Design review: a nanobody against a DUF3168 domain protein from Hymenobacter

The target was a DUF3168 domain-containing protein from the bacterial genus Hymenobacter, possibly only one domain of the full protein. Structures and outcomes alike came from computer prediction; nothing here was measured in a laboratory.

Target sequence: MSFQVVEPGQLIRSLLTQNAPVVALLGYVEAGESKYRIYPLRAPQGTPFPYVCYQVISQNADTSASCDLDDTARVQLSLFTQTYTEVCTLSQACRKALHRQRVDSVTIDLDQQLDHYSDPALCYFRTQDYLLEGLES

The site combined helix, strand and loop. Its helical part included Ala20, Pro21, Val23, Ala24, Leu25, Thr85, Glu86 and Thr89; Gly27, Tyr28 and Val29 lay in a strand, and Arg37 and Pro50 in loops. The surface was therefore largely nonpolar, with charge at Arg37 and Glu86 and exposed backbone that could take part in hydrogen bonds.

The binder was a nanobody, a single antibody domain that binds mainly through three loops, CDR1 to CDR3. Residues were numbered sequentially along each chain, not by an antibody scheme.

Starting binder sequence: EVQLVESGGGLVQTGGSLRLSCTASGSLSSFYIMGWYRQVPGTQYELVAGINKYGYKAYEDSVKGRFTISRDNAKNTLYLQMNSLKPEDTGMYYCAGDFSIVGPSSWGQGTQVTVSS

The two are predicted to dock like this:
Amino acid sequence: MSFQVVEPGQLIRSLLTQNAPVVALLGYVEAGESKYRIYPLRAPQGTPFPYVCYQVISQNADTSASCDLDDTARVQLSLFTQTYTEVCTLSQACRKALHRQRVDSVTIDLDQQLDHYSDPALCYFRTQDYLLEGLES
Amino acid sequence: EVQLVESGGGLVQTGGSLRLSCTASGSLSSFYIMGWYRQVPGTQYELVAGINKYGYKAYEDSVKGRFTISRDNAKNTLYLQMNSLKPEDTGMYYCAGDFSIVGPSSWGQGTQVTVSS
């Protein structure tokens, strides 16, 4: 018996890059290719706003005998923007791409959202924590 | 502050074309992103096409290759060229700058596009 492993961060990135509002905000063309300012963990130095970083901050295996699909993960998006209006717009687009989505057995729900401002970076950033359930195939 | 007025909708047969216009009372360059949105009755609004300040154009999958977004900064006008129209493109089309967390309450009256078979 083989199992298909679902990488939570890659799933999140895939849903974001399939969403027209998100790619409208984060997309650019480089050398004739579409690229997106969506990065694992941290963006390259000098990346212009807006951009998104994602991080799997926990992943828990659950072997409860009563549940077929019980592995969970928490993925945090960090949304970095020049203005507060931009962080609100980007966060709504990301929420619409991810909240209450189902991909096969996996469900994704926004669990927590917090606003921040970085004085050293002179930027607004917002964190969104998404809870993924049903990760085992 | 900046008022956006849509025009160019109408009744057209399947396979036909329409060009929507969105004229702003102020400078279009003040928006990070501008876009065309549509509402299919009984559903949520969806972004049909968008253009950001870096010039990146994004399209909803169902319209790629058929619709083209563009802007004319001298006329403060955003355009949506719609070719090869299908009945499923029927809906109310709205022009908006930047996405609001409160949704479309700040949008204008829109322009109706109806595609007959």

In the starting model, the binder's CDR1 placed Tyr32 against the target's Leu25 and Pro50, with a side-chain hydrogen bond to the backbone of Leu25, and Ile33 against Ala24 and Leu25. In CDR2, Asn52 hydrogen-bonded to the backbone of the target's Ala24 and Gly27, Tyr54 lay on Arg37, Tyr56 covered a patch around Val23, Gly27 and Tyr28, and Ala58 sat on Val23 and Ala24. Framework Leu47 met Ala20 and Pro21, while Phe99 of CDR3 reached Leu25 and Thr89. Each mutant below was compared with the parent, meaning the best design up to that point.

1. The first mutant combined Y54F in CDR2 with I101A and V102H in CDR3. It ranked better than the starting design and became the parent. Tyr54 of the binder had packed on the target's Arg37 and hydrogen-bonded to the backbone of Phe49. Phe54 kept the Arg37 contact and added Pro48; without a hydroxyl, it could not keep the side-chain hydrogen bond. Neither CDR3 position touched the target steadily before or after, though nearby Asp98 gained a hydrogen bond to Thr89 and Phe99 gained packing on Pro50. The three mutations were not separated, so none earned the credit alone.

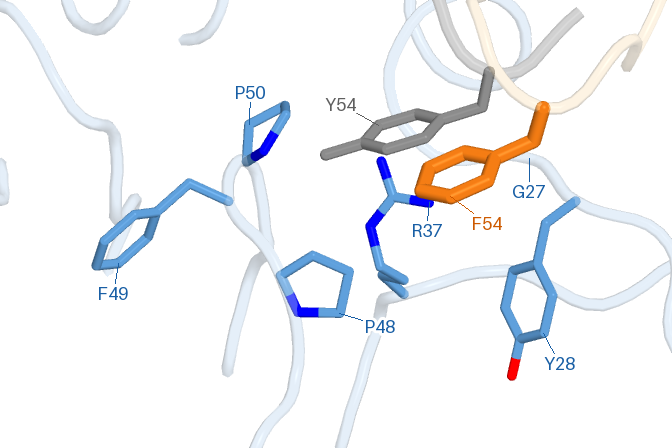
Y54F near the target's Arg37, Pro48 and Phe49, with the old side chain gray, the new one orange and target residues blue. Only one of the repeated predictions is pictured each time, with dashes for its possible hydrogen bonds; the text goes by what most predictions agree on, which may be fewer bonds.

2. The next mutant carried L28I in CDR1, with F54Y and Y56K in CDR2. The calculation disfavored it by a wide margin, and the parent stayed. The binder's Tyr56 had packed on the target's Val23, Gly27 and Tyr28 and hydrogen-bonded to Tyr36, while Leu28 had no steady contact. The model settled on no reliable placement for the mutant, so its new contacts could not be read. Lysine's charged, non-aromatic side chain was probably a poor substitute for the tyrosine ring, but the other two mutations may have contributed.

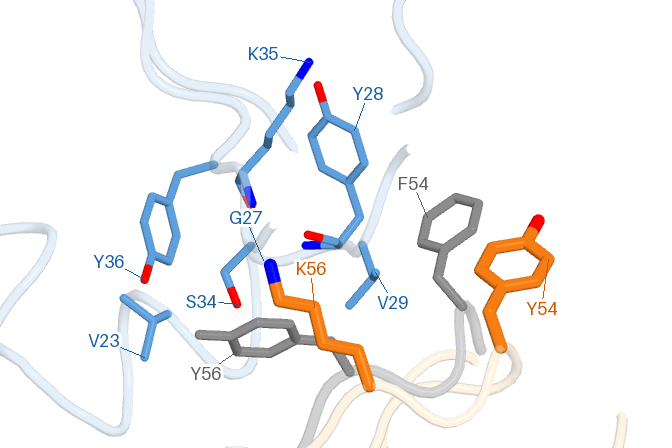
F54Y and Y56K, laid onto the earlier design's pose, near the target's Val23, Gly27, Tyr28 and Tyr36.

3. Y56A was tried alone in CDR2. This mutant ranked far worse, leaving the parent in place. The binder's Tyr56 again started with its packing on the target's Val23, Gly27 and Tyr28 and its bond to Tyr36; the alanine version gave no dependable pose. Here the loss belonged to a single mutation. Alanine has neither ring nor hydroxyl, which suggests that this parent relied on the larger side chain.

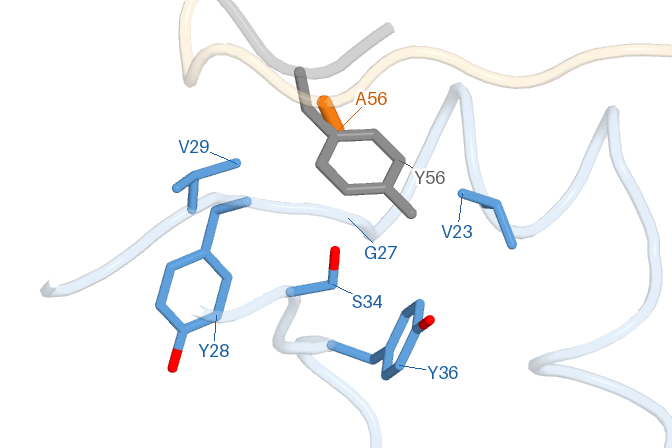
Y56A beside the target's Val23, Gly27, Tyr28 and Tyr36.

4. Y32W changed one aromatic residue of CDR1 into another. It was strongly disfavored by the calculation, so the parent was unchanged. The binder's Tyr32 had packed on the target's Leu25 and Pro50, with hydrogen bonds to the Leu25 backbone and to Arg37. No trustworthy arrangement was predicted with Trp32. Tryptophan is bulkier and lacks tyrosine's hydroxyl, so aromatic character alone was probably not enough.

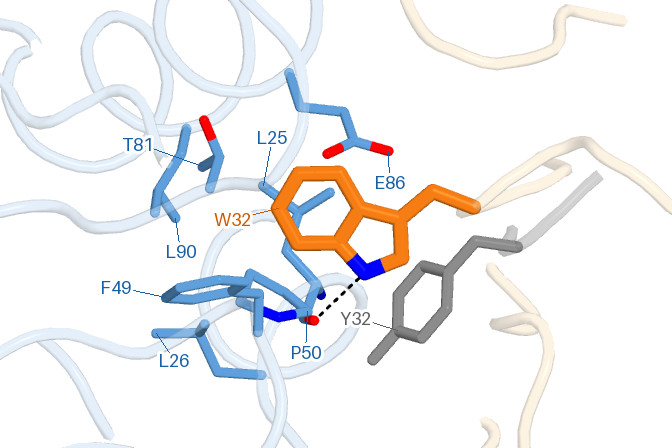
Y32W near the target's Leu25, Pro50 and Glu86.

5. This mutant joined I33Y in CDR1 to Y56K and K57I in CDR2. It ranked far worse, and the parent was kept. Ile33 of the binder had packed on the target's Ala24 and Leu25, and Tyr56 had covered Val23, Gly27 and Tyr28, whereas Lys57 had made no steady contact. The prediction did not converge on a usable complex. Putting a polar hydroxyl at 33 and a charge at 56 plausibly suited these nonpolar contacts poorly, but the trial could not apportion the loss.

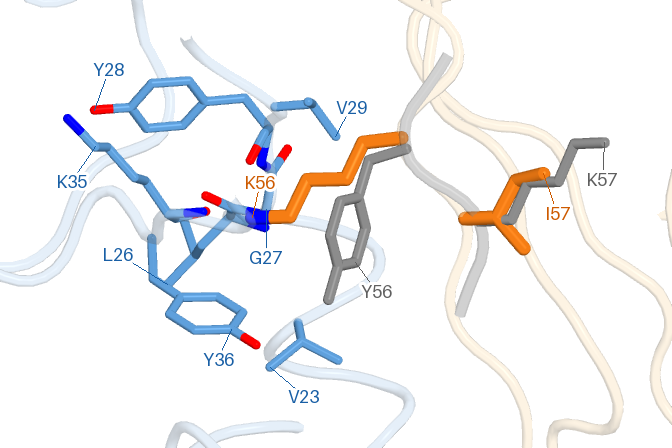
Y56K and K57I, laid onto the earlier design's pose, near the target's Val23, Gly27 and Tyr28.

6. F54I and Y56S in CDR2 were combined with D98S in CDR3. The calculation disfavored this mutant heavily; the parent carried on. Three binder contacts were at stake: Phe54 on the target's Arg37 and Pro48, Tyr56 on the Val23, Gly27 and Tyr28 patch, and the hydrogen bond from Asp98 to Thr89. The replacements removed two aromatic rings and one negative charge, a likely weakening of the predicted interface. With no confident model of the result, the individual effects stayed unknown.

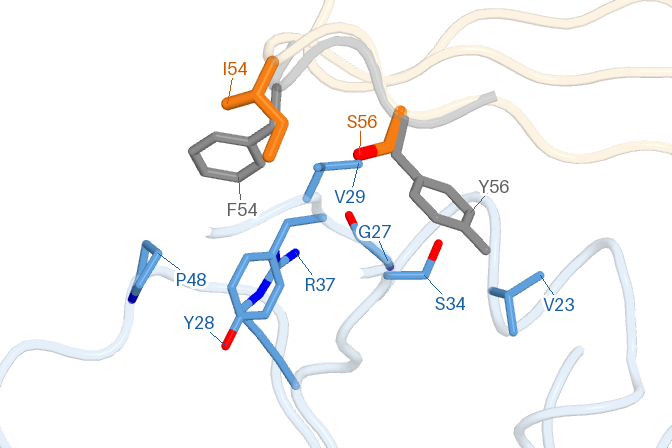
F54I and Y56S, laid onto the earlier design's pose, near the target's Val23, Tyr28, Arg37 and Pro48.

7. D98E and F99Y altered neighboring residues in CDR3. Together they ranked far worse, and the parent remained. Asp98 of the binder had hydrogen-bonded to the target's Thr89, while Phe99 had packed on Leu25, Pro50, Glu86 and Thr89. Both mutations looked conservative, one keeping the charge and the other the aromatic ring. Yet each added size, and the tyrosine also brought a polar group, either of which may have fitted badly. The model offered no clear pose to test that idea.

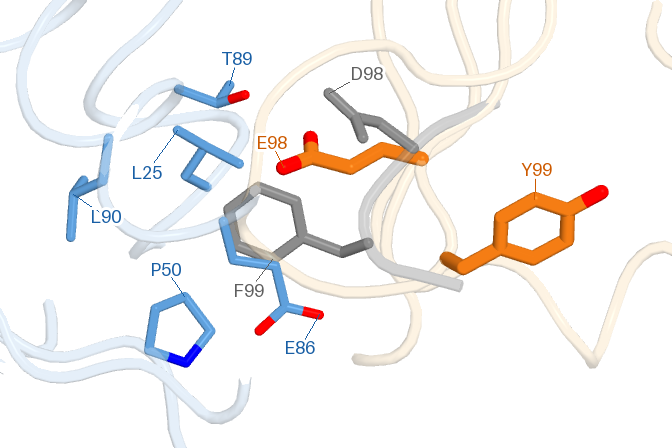
D98E and F99Y, laid onto the earlier design's pose, near the target's Leu25, Pro50, Glu86 and Thr89.

8. Here I33Y and Y56K were paired with D98G, spanning all three CDRs. The mutant was disfavored by a large margin and was not carried forward. The parent's Ile33 had packed on the target's Ala24 and Leu25, Tyr56 on Val23, Gly27 and Tyr28, and Asp98 had bonded to Thr89. Glycine has no side chain with which to replace that last interaction. Since the predicted complex was again unreliable, the damage could not be divided among the three.

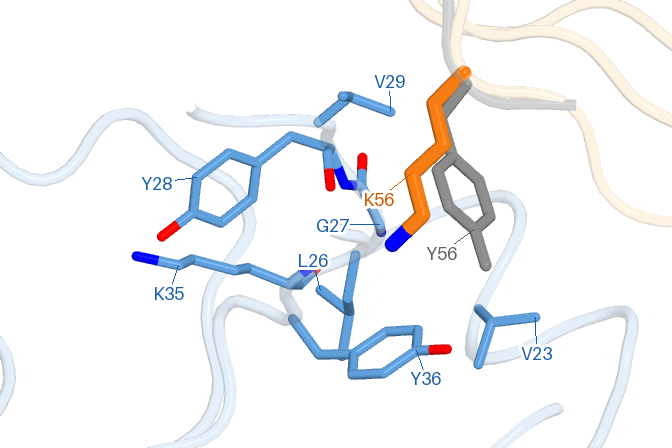
Y56K, laid onto the earlier design's pose, near the target's Val23, Gly27, Tyr28 and Lys35.

9. Y56K was next joined by A101I in CDR3. The pair ranked far worse than the parent, which stayed. Ala101 of the binder had made no steady target contact, and isoleucine had already occupied that position in the starting design. This made Y56K the likelier source of the trouble, as its charge replaced a ring packed on the target's Val23, Gly27 and Tyr28. That remained an inference, because the two were tested together and no firm pose emerged.

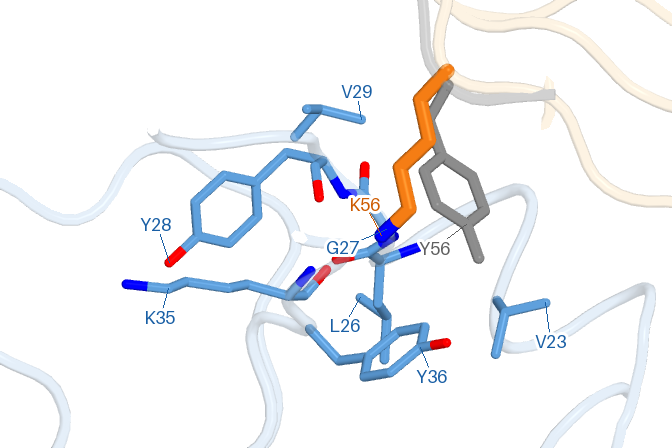
Y56K, laid onto the earlier design's pose, near the target's Val23, Gly27, Tyr28 and Tyr36.

10. S100G was a single mutation in CDR3. The calculation favored it, and the mutant became the new parent. Ser100 of the binder had only grazed the target's Glu86; Gly100 made similarly slight contact with Thr85 and Thr89. Around it, Phe99 gained Thr85 but lost Pro50, Tyr56 gained packing on Tyr36, and Asp98 gave up its bond to Thr89. Glycine's small size may have let the loop adjust, though these mixed changes did not fully explain the better rank.

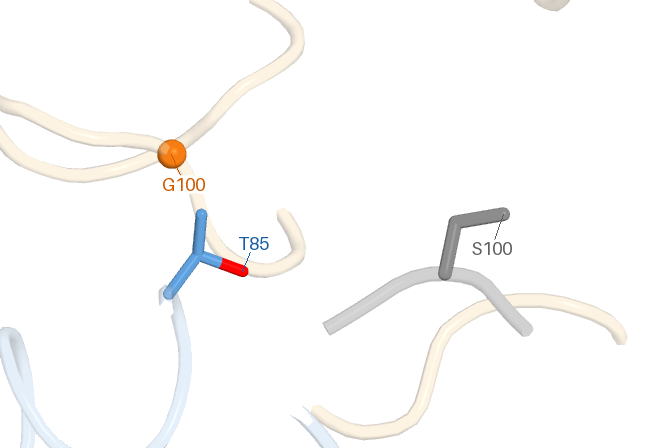
S100G near the target's Thr85, with the old binder laid onto the new pose.

11. F54D in CDR2 was combined with F99M in CDR3. This mutant ranked far worse, and the parent held. Phe54 of the binder had packed on the target's Tyr28, Arg37 and Pro48; Asp54 instead formed a salt bridge with Arg37. Met99 kept Leu25 and Thr89 and gained Pro21, but lost Thr85 and Glu86. Several other contacts appeared, including Tyr32 on Glu86. The new charge pair evidently did not rescue the design, perhaps because two aromatic rings had gone, but the contacts did not settle which mutation mattered more.

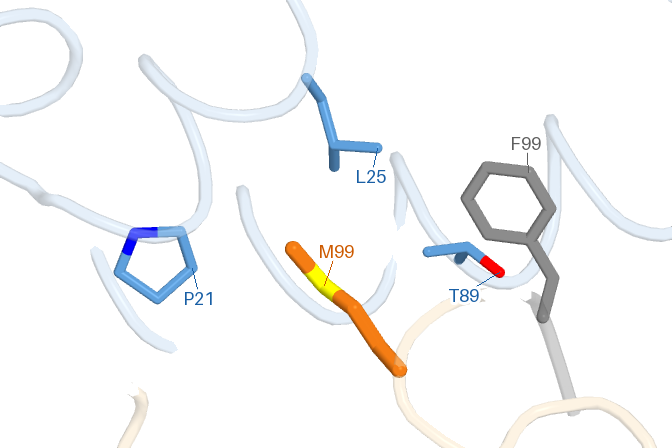
F99M near the target's Pro21, Leu25 and Thr89, with the old binder laid onto the new pose.

12. Y32K, Y56M and F99Y touched all three CDRs at once. The result was strongly disfavored, with no change of parent. The binder had used Tyr32 on the target's Leu25 and Pro50, Tyr56 on Val23, Gly27, Tyr28 and Tyr36, and Phe99 on Leu25, Thr85, Glu86 and Thr89. Lysine and methionine are not aromatic, and neither could reproduce tyrosine's hydroxyl interactions in the same way. That probably hurt, but the absence of a reliable pose left the shares unresolved.

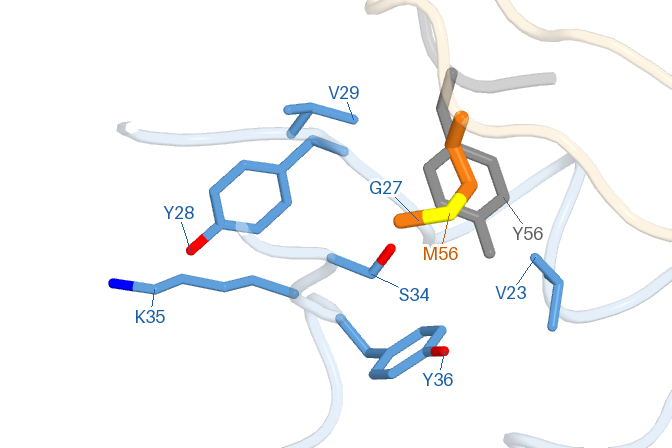
Y56M near the target's Val23, Gly27, Tyr28 and Tyr36.

13. Y56A returned, this time with S105D near the end of CDR3. The calculation favored the pair, which became the parent. Ala56 of the binder kept packing on the target's Gly27 and Tyr28 but lost Val23 and Tyr36; residue 105 had no steady contact in either version. The pose shifted: Phe54 gained a backbone-to-backbone hydrogen bond with Val29, and His102 packed on Thr85 and Glu86, while Phe99 lost Leu25, Thr85 and Glu86. Alanine's small size may have suited this altered pose. Whether S105D or the earlier S100G made Y56A acceptable was not isolated.

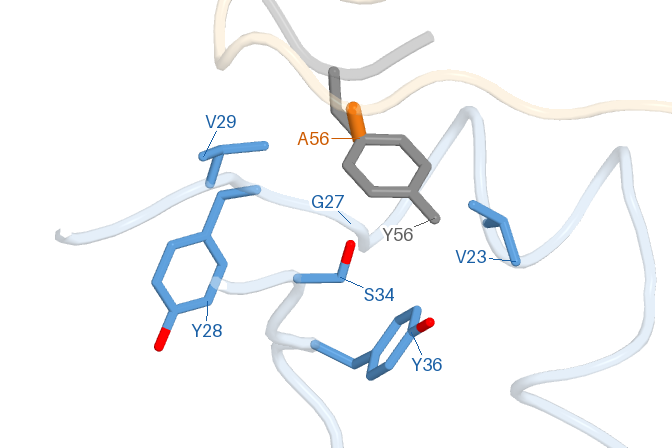
Y56A near the target's Val23, Gly27, Tyr28 and Tyr36.

14. Y32L and I33L replaced adjacent CDR1 residues. The mutant ranked far worse, so the parent stayed. Tyr32 had packed on the target's Leu25 and Pro50 and hydrogen-bonded to the Leu25 backbone and Arg37; Leu32 made no steady contact at all. Leu33 held on to Ala24 but lost Leu25. His102 also lost Glu86 and its backbone hydrogen bond to Thr89. Leucine cannot supply tyrosine's hydroxyl, a probable part of the loss, although the two mutations were not tested apart.

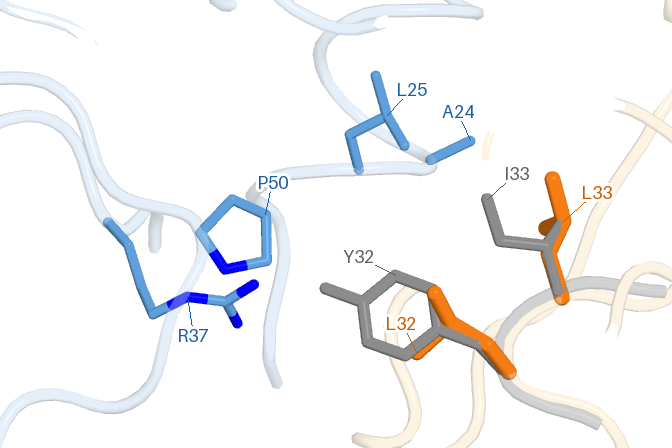
Y32L and I33L near the target's Ala24, Leu25, Arg37 and Pro50.

15. G55V and A58S in CDR2 were joined by G103K in CDR3. The calculation disfavored them by a wide margin, and the parent was retained. Ala58 of the binder had packed on the target's Ala20, Val23 and Ala24, while Gly55 and Gly103 had only brushed Val29 and Thr89. Serine added polarity at a nonpolar contact, and the other two mutations added bulk where there had been none. Any of these could have been harmful; no dependable pose showed which.

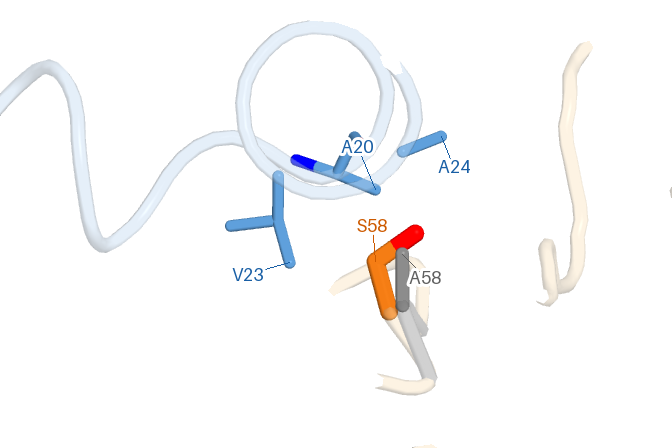
A58S, laid onto the earlier design's pose, near the target's Ala20, Val23 and Ala24.

16. Y59L was a lone mutation at the edge of CDR2. It ranked about level with the parent, which was kept. Both the binder's Tyr59 and its leucine replacement made only marginal contact with the target's Ala20. With so little contact to lose, a near-neutral result was unsurprising.

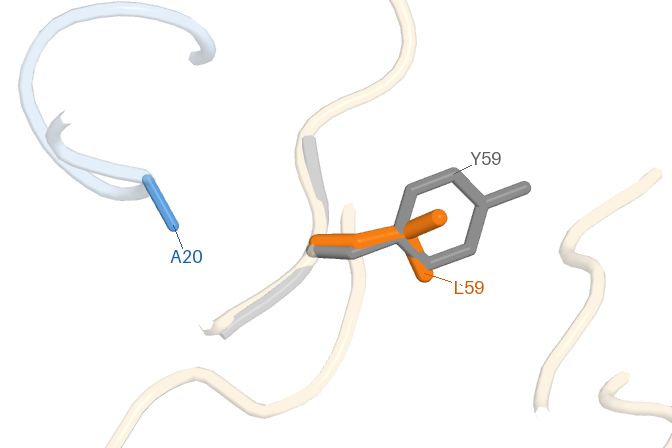
Y59L near the target's Ala20.

17. I33P in CDR1 was paired with H102K in CDR3. The mutant ranked worse, a plain loss but not a drastic one, and the parent stood. Pro33 still packed on the target's Ala24 and Leu25. Lys102 lost His102's contacts with Thr85 and Glu86 and its backbone hydrogen bond to Thr89, while Tyr32 lost its contacts with Leu25 and Arg37. New packing by Phe31, Phe54 and Phe99 did not compensate. Lysine's charge might have been expected to suit Glu86, yet no steady contact formed; the two mutations' shares remained unclear.

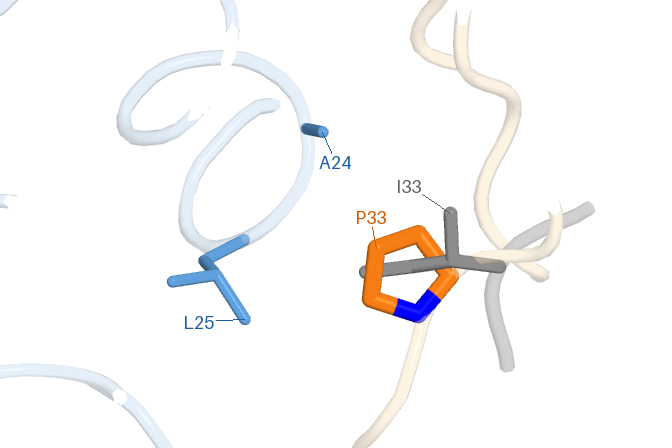
I33P near the target's Ala24 and Leu25.

The best design overall was the mutant from trial 13, which ranked far better than the starting binder. It carried Y54F, Y56A, S100G, I101A, V102H and S105D, and its predicted interface was confident.

Final binder sequence: EVQLVESGGGLVQTGGSLRLSCTASGSLSSFYIMGWYRQVPGTQYELVAGINKFGAKAYEDSVKGRFTISRDNAKNTLYLQMNSLKPEDTGMYYCAGDFGAHGPDSWGQGTQVTVSS

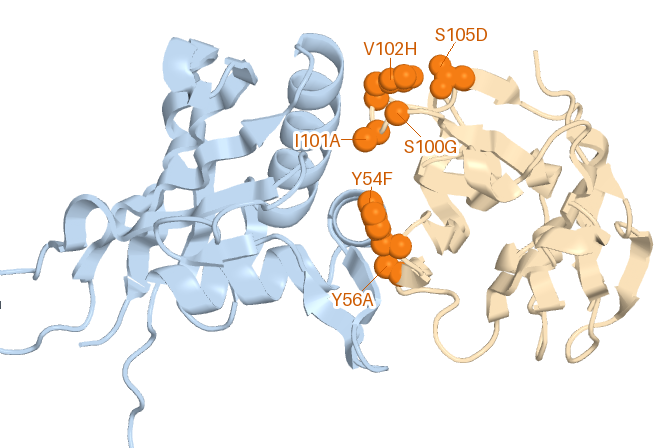
The whole final complex, with the target pale blue, the binder pale orange and side chains that differ from the start shown as orange spheres.

What this target wanted from a binder, as far as the predictions went, was a snug, mostly nonpolar surface with a few well-placed hydrogen bonds. They favored keeping Tyr32 of the binder, which served the target's Leu25, Pro50 and Arg37: tryptophan failed there alone, and lysine and leucine failed in combinations. Ile33 was the safest choice against Ala24 and Leu25, though its replacements were never tested alone. Asn52, bonded to the backbone of Ala24 and Gly27, and Leu47, packed on Ala20, were never changed, so keeping them was prudent rather than proven.

At position 54, phenylalanine was favored as part of a group; tyrosine, isoleucine and aspartate appeared only in losing combinations, so the need for that ring was likely but not isolated. Position 56 depended on context. Alanine alone was disfavored in an early parent, then accepted alongside S105D after S100G, whereas lysine, serine and methionine appeared only in mutants that ranked far worse. A small nonpolar residue therefore suited the final pose, and lysine was best avoided. Ala58 was also worth keeping small and nonpolar, though serine was tested only in company.

In CDR3, glycine at 100 had the clearest individual support. His102 was worth keeping for its contacts with Thr85, Glu86 and Thr89, with the caution that lysine was tested only beside I33P. Asp98 and Phe99 fared badly whenever they were replaced, always in combinations, yet Asp98's bond to Thr89 disappeared in a favored mutant and Phe99 lost major contacts in another. Neither set of contacts should be treated as essential. Position 59 tolerated leucine and offered little leverage. Above all, the predictions favored retesting a mutation when the parent changed, since the pose could alter what a position needed.